# Fitting a minibinder to the sheet of a DUF1842 domain-containing protein

An exposed β-sheet poses a mixed chemical problem. Its nonpolar side chains favor burial, while nearby polar groups need new partners if a binder displaces their water. This site on a DUF1842 domain-containing protein from Chromatiaceae presented both, with phenylalanine, leucine and alanine beside asparagines and arginines. All structures and changes in binding described here were computed, not measured.

Target sequence: MKAMETEFYLVKLDFRPEIAGAGSMTLQLAVNPKRGTLNGRAEGLMRLGILQGSHFSANASGNLYKTGLKSMTRVVGMEGRATVSVPPPETGCYLTTFKASFAIDDDWNGVGSFAAGANIYDCHVTRAG

Starting minibinder, 63 residues: MNIVKLKNHEIEIYEQENKNPKPQYAATVIPIEGGEQSPAEFFDTEEELKEYIKEKEKEYGLQ

Computed backbone of the complex, before any changes:
Amino acid sequence: MKAMETEFYLVKLDFRPEIAGAGSMTLQLAVNPKRGTLNGRAEGLMRLGILQGSHFSANASGNLYKTGLKSMTRVVGMEGRATVSVPPPETGCYLTTFKASFAIDDDWNGVGSFAAGANIYDCHVTRAG
Amino acid sequence: MNIVKLKNHEIEIYEQENKNPKPQYAATVIPIEGGEQSPAEFFDTEEELKEYIKEKEKEYGLQ
């Protein structure tokens, strides 16, 4: 049985970009359904073309709103900060903005996007755990 | 589910529904009078969570 809306629970989501090979993200969430709030930790990869991509990690917080629809029953908007690793051969990292927004059904599956910096990745969203 | 009361803050404790996935726990610290909550911290074990709670009780004081 899935967690009730009145309990604090964890959800892990996979974001897979619609454009093949563009990267990926896993978003680990802590959800407070009474307040409609989320806190999350993201890890992912951003790629452009065939070059080695940039790994990032992020912390984010946001809100969960019920839509009243039967299919995509909730929408989420989240923002925070990402640490992005520069791609080889350089070393180091930089801090940038992190944003994620998504629409999901009762099983936490749907569509959305993420950005760690300037590029936005449109994704399919599925529950991973 | 679980709230730990501190002097001017609360800790919200989050649990994994399923037995096997990690992490199994998370926590946030929230000011009672309003304001920004801490980033969530995630833990694989109850022992790690208990140490976090103990640290926050020392940092923020008990109710």

In the starting model, binder Y14 on strand 2 and F42 on strand 4 covered target L10 and A30, while binder E12 reached target N32 and R35. Each candidate was built from the current lead, initially this design, and compared with it. Below, residues belong to the binder unless marked as the target's.

## Candidate 1

Q24L with A26V was predicted to strongly destabilize the complex. Both strand 3 residues had grazed target L10, and A26 also lay near target A30. The mutant could not be placed reliably. Both replacements were more hydrophobic, but branched valine may have needed more room than was available.

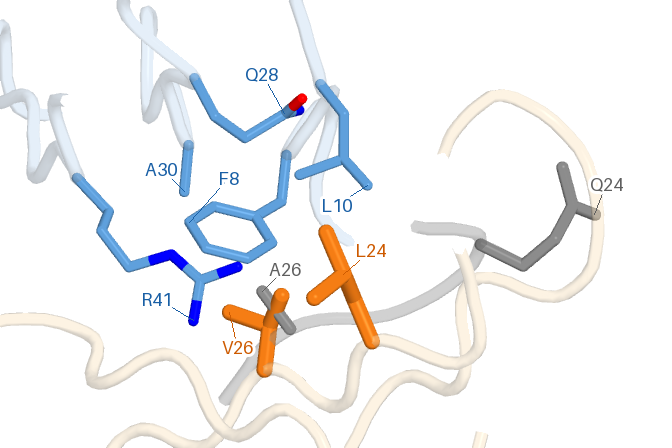
A26V and Q24L near target L10, Q28 and A30, with old side chains gray, new ones orange and target residues blue. In every panel, a dashed line is a polar contact in that particular model; the discussion ignores those that don't recur across predictions.

## Candidate 2

With Y14I and F42T, predicted affinity fell sharply. Y14 had covered target F8, Y9, L10, A30, V31 and N32, and F42 had rested against target L10, Q28, L29, A30 and R41. No dependable binding mode remained, plausibly because small branched side chains could not replace two broad rings.

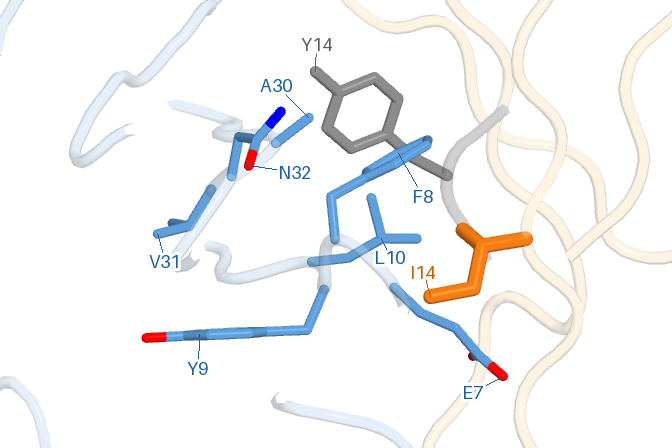
Y14I beside target F8, L10, A30 and N32.

## Candidate 3

E12A with P39A ranked lower. A12 still touched target F8 but lost the glutamate's hydrogen bond to target N32 and salt bridge to target R35, a likely cost. Loop residue A39 only brushed target N39, and a new hydrogen bond from Q37 to target T37 apparently did not compensate.

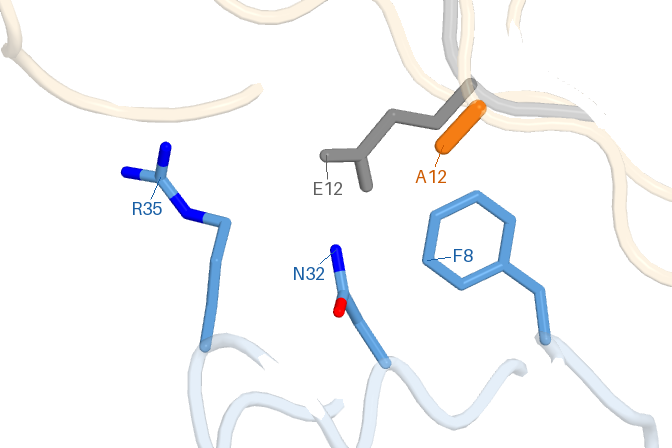
E12A with target F8, N32 and R35.

## Candidate 4

E15V and Q16N left predicted binding essentially unchanged, and the current lead stayed. On strand 2, position 15 lost its backbone hydrogen bond to target L10, while N16 kept the glutamine's contact with that leucine. F42 also lost its packing there. The contacts did not explain why these losses were tolerated.

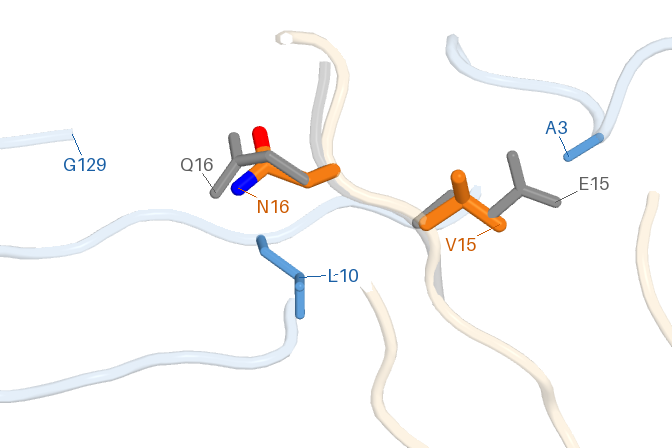
E15V and Q16N near target A3, L10 and G129.

## Candidate 5

I13R with K22F was predicted to impair binding. I13 on strand 2 had skimmed target F8, and loop residue K22 had made a backbone hydrogen bond with target K12. The mutant's placement was uncertain, leaving the cause unresolved.

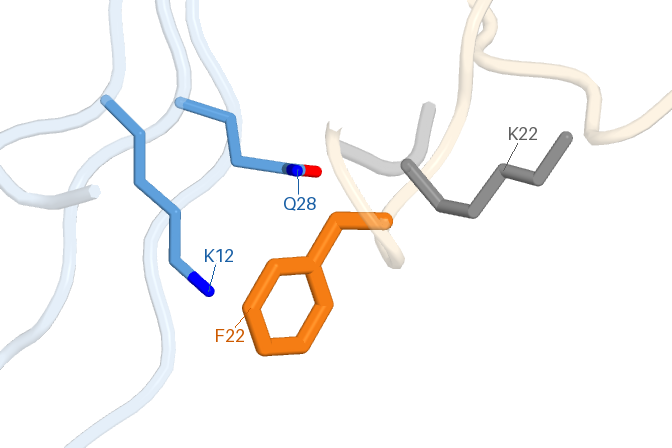
K22F beside target K12 and Q28.

## Candidate 6

Predicted binding was greatly reduced by E12D with Q16L. No trustworthy arrangement emerged. Aspartate kept the charge but was one methylene shorter, perhaps too short to engage target N32 and R35 together. Replacing Q16, which had lain against target L10, could also have contributed.

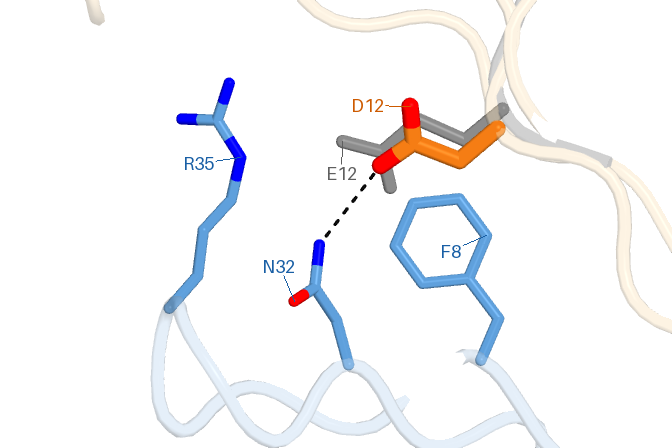
E12D with target F8, N32 and R35.

## Candidate 7

S38I and P39R were predicted to destabilize the complex. In this loop, I38 made fuller contact with target N39 than serine had, and R39 grazed target N59 where proline had lacked a steady partner. However, Y14 lost contact with target N32, suggesting that peripheral gains came at the center's expense.

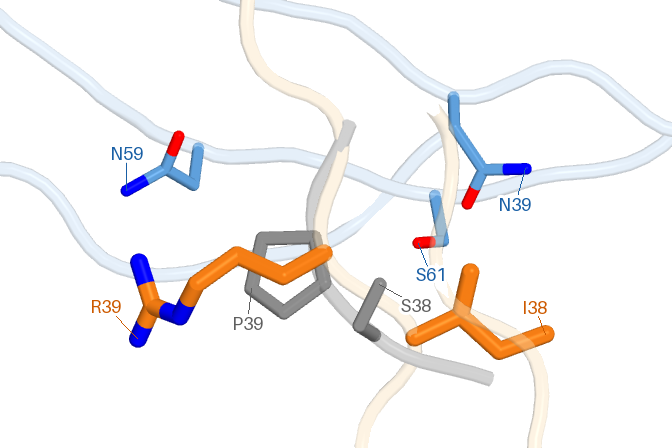
S38I and P39R near target N39, N59 and S61.

## Candidate 8

With N18D and A26G, predicted affinity rose, and this candidate became the current lead. Loop position 18 had no lasting target contact before or after. G26 stayed near target L10 but lost alanine's light touch on target A30. Removing a methyl group might have eased the fit, although the contacts offered no clear explanation.

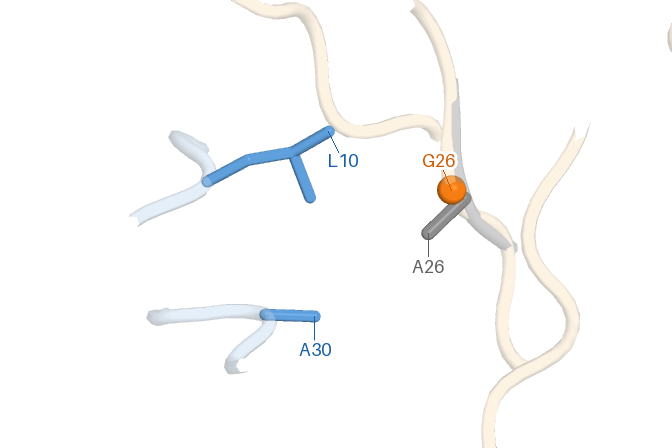
A26G beside target L10 and A30.

## Candidate 9

Y14I with K22T ranked far lower. The complex could not be modelled with confidence. K22 had made a backbone hydrogen bond with target K12, but the mutation shared with candidate 2 was Y14I, pointing to loss of the ring over target F8, L10 and A30.

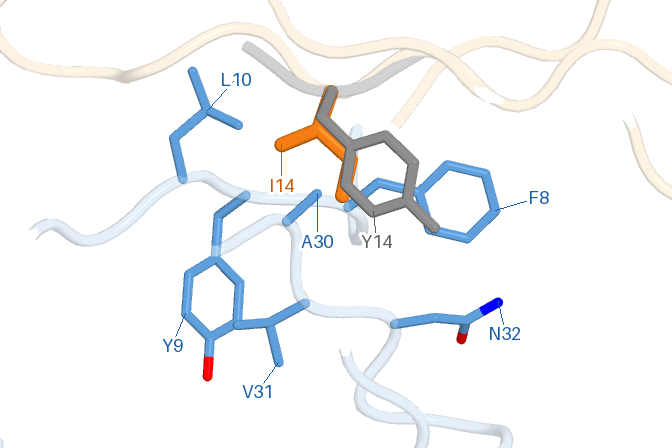
Y14I, laid onto the earlier design's pose, near target F8, L10, A30 and N32.

## Candidate 10

Q37H and F42Q were predicted to impair binding severely. Loop residue Q37 had hydrogen-bonded to target N39, and F42 had spanned the surface from target L10 to R41. No reliable placement survived. Polar, flexible glutamine was probably a poor substitute for that ring, though histidine may have added to the loss.

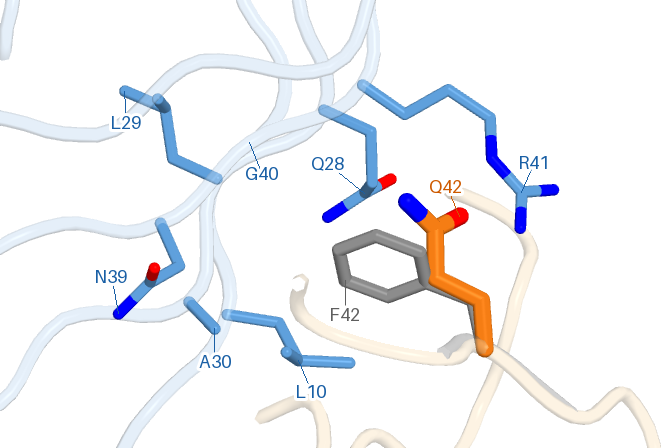
F42Q, superimposed on the earlier design's pose, near target L10, Q28, A30 and R41.

## Candidate 11

Y14F with P21V was predicted to stabilize the complex, and both were carried forward. F14 kept all of tyrosine's packing partners, so the hydroxyl appeared dispensable. In the loop, V21 settled against target G129, which proline had only grazed. Either mutation could have supplied the gain, which came despite E17 approaching the like-charged target E7.

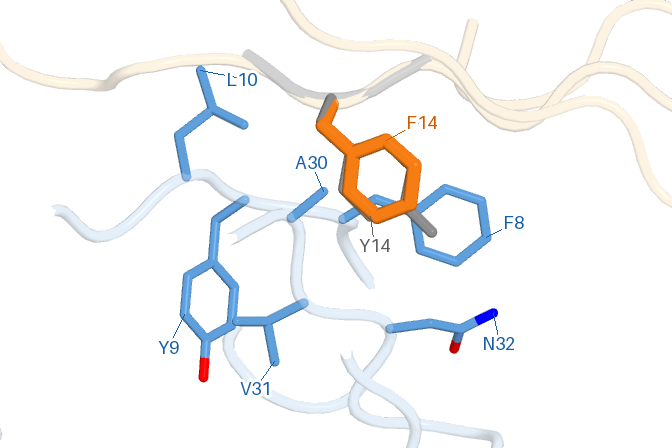
Y14F among target F8, Y9, L10, A30, V31 and N32.

## Candidate 12

Predicted affinity fell steeply with E12F and E41D. E12 had formed a salt bridge with target R35, and E41 on strand 4 another with target R41. The mutant had no well-defined position, perhaps because removing one acid and shortening the other disturbed both pairings.

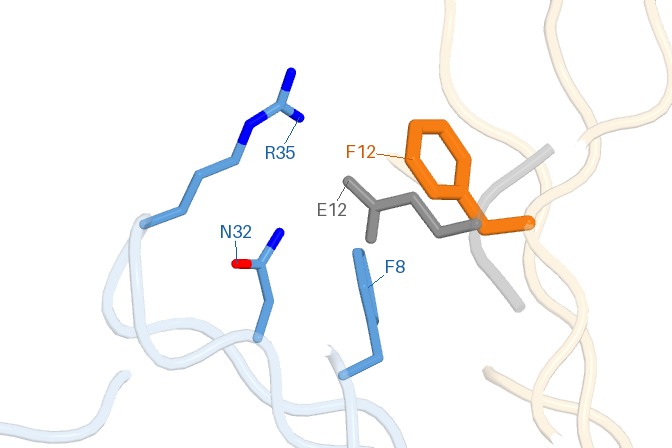
E12F with target F8, N32 and R35.

## Candidate 13

A40N with F42Y ranked much lower. Loop residue A40 had sat against target N39, and F42 against target L10, A30 and their neighbors. No credible binding mode was found. Both mutations added bulk and polarity, which may have crowded the interface or buried groups without hydrogen-bond partners.

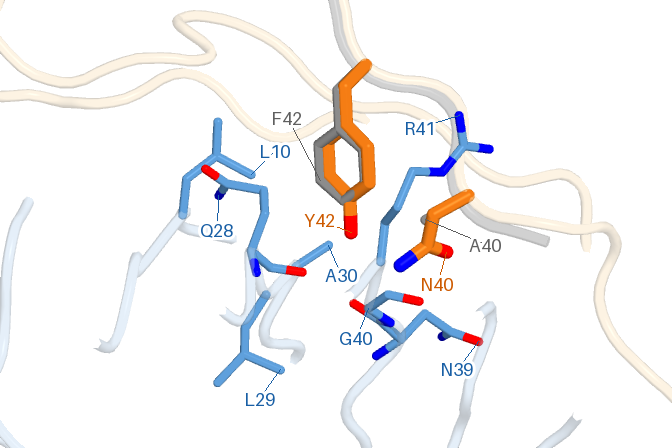
F42Y and A40N, laid onto the earlier design's pose, near target L10, A30, N39 and R41.

## Candidate 14

E12Y and E15M were predicted to destabilize the complex greatly. The mutant's position was uncertain. In the current lead, E15 made backbone hydrogen bonds with target F8 and L10, which methionine could in principle retain. Losing the E12 charge opposite target R35 therefore seemed the likelier cause.

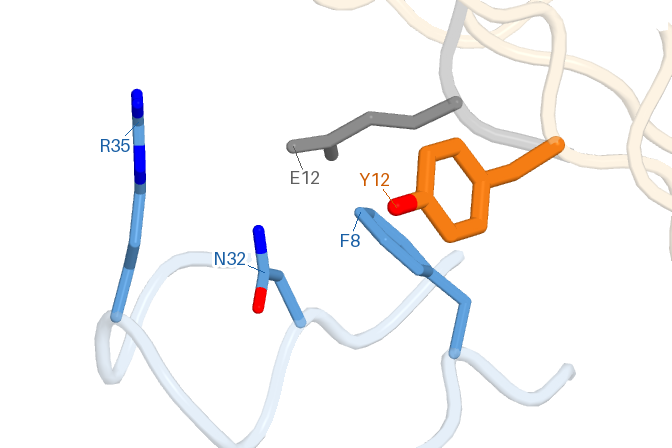
E12Y beside target F8, N32 and R35.

## Candidate 15

With E12Y and Q16M, predicted binding was sharply reduced. Q16 had contacted target L10, but the model was too uncertain to show what methionine did. The repeated result with E12Y suggested that a bulky neutral ring suited target N32 and R35 poorly.

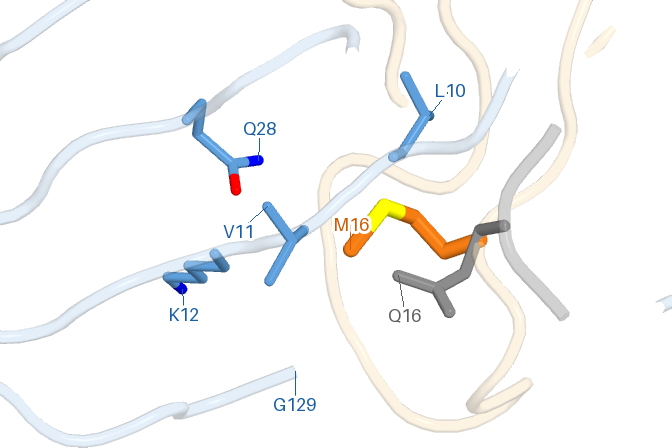
Q16M near target L10, K12 and Q28.

## Candidate 16

N2I with T28Q was predicted to impair binding. On strand 3, Q28 kept threonine's packing against target N39 and added a hydrogen bond. Near the N-terminus, I2 touched target F8 less than asparagine had, although M1 moved against it. F14 lost contact with target N32, and E15 its backbone bond to target F8. These central losses may have outweighed the gains.

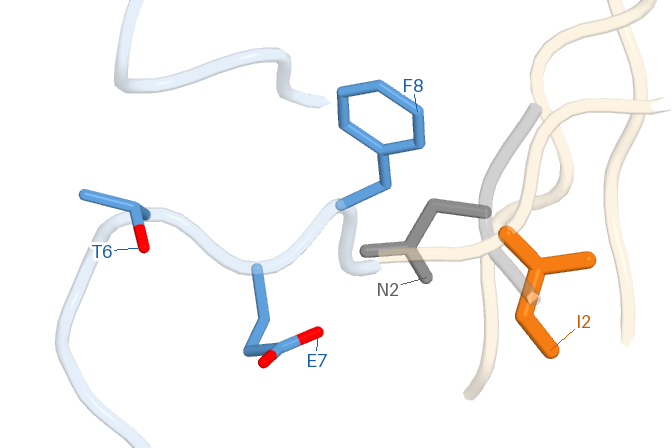
N2I beside target T6, E7 and F8.

## Candidate 17

E15R with I30L ranked higher and became the current lead. R15 preserved the backbone bonds to target F8 and L10, while L30 on strand 3 brushed target R35 as isoleucine had. These unchanged contacts did not explain the gain or show which mutation mattered.

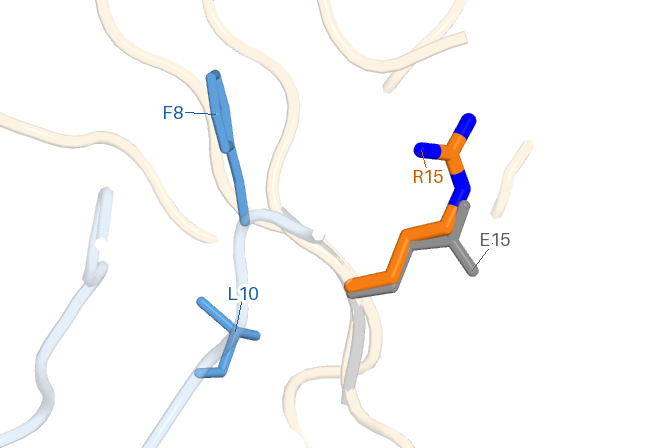
E15R alongside target F8 and L10.

## Candidate 18

Predicted affinity fell with R15K and L30M. K15 kept the positive charge and the backbone bond to target L10 but lost the one to target F8. M30, like leucine, only skimmed target R35. Weaker strand pairing was a possible cause, though neither mutation was tested alone.

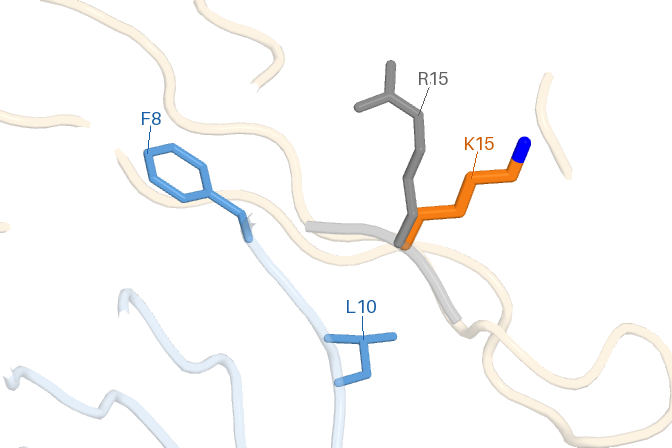
R15K alongside target F8 and L10.

## Candidate 19

L30Y and E41D reduced predicted binding. Y30 exchanged a light contact with target R35 for similarly light ones with target T37 and N39. D41 retained the salt bridge to target R41, so the contacts left the decline unexplained. That retention hinted that E12F had been the larger problem in candidate 12.

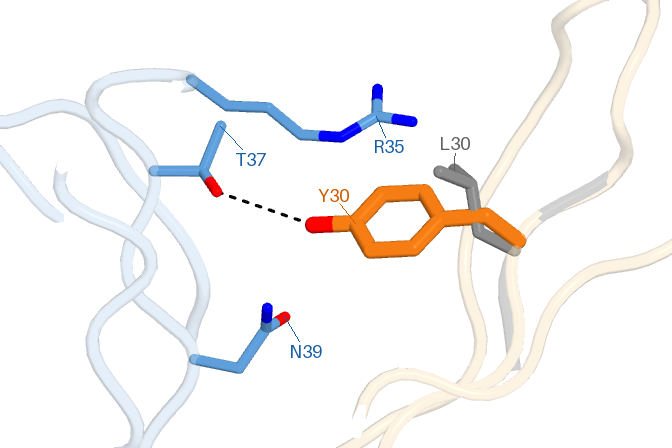
L30Y near target R35, T37 and N39.

## The final design

Candidate 17 was the best overall. Carrying Y14F, E15R, N18D, P21V, A26G and I30L, it ranked far higher than the starting design and had a confidently predicted interface.

Final sequence: MNIVKLKNHEIEIFRQEDKNVKPQYGATVLPIEGGEQSPAEFFDTEEELKEYIKEKEKEYGLQ

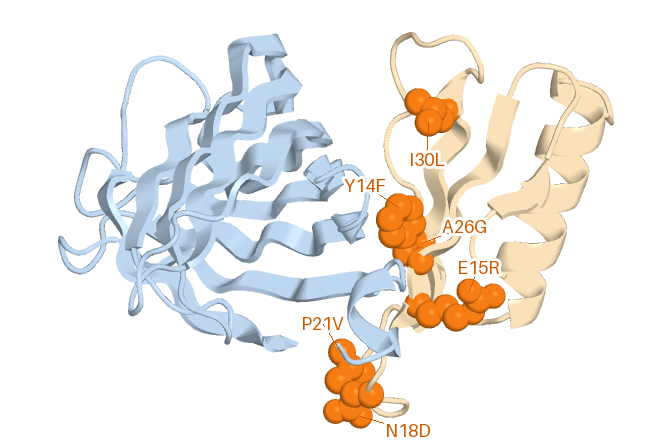
The final complex, with the target pale blue, the binder pale orange and side chains that differ from the start as orange spheres.

## What this target wants from a binder

The predictions favored aromatic rings at binder positions 14 and 42, covering target L10 and A30. Phenylalanine suited both, whereas tyrosine appeared acceptable only at 14. Beside this core, they favored glutamate at 12 for target N32 and R35, an acid at 41 for target R41, and backbone pairing from position 15, best seen with arginine, to target F8 and L10. Binder T28, Q37 and A40 surrounded target N39. Glycine at 26, valine at 21, aspartate at 18 and leucine at 30 accompanied predicted gains, but each arrived with another mutation.

The predictions argued against removing either ring, replacing E12, or adding polar bulk at 40 and 42 together. They also disfavored extra contacts at the rim when those around positions 14 and 15 were lost in exchange.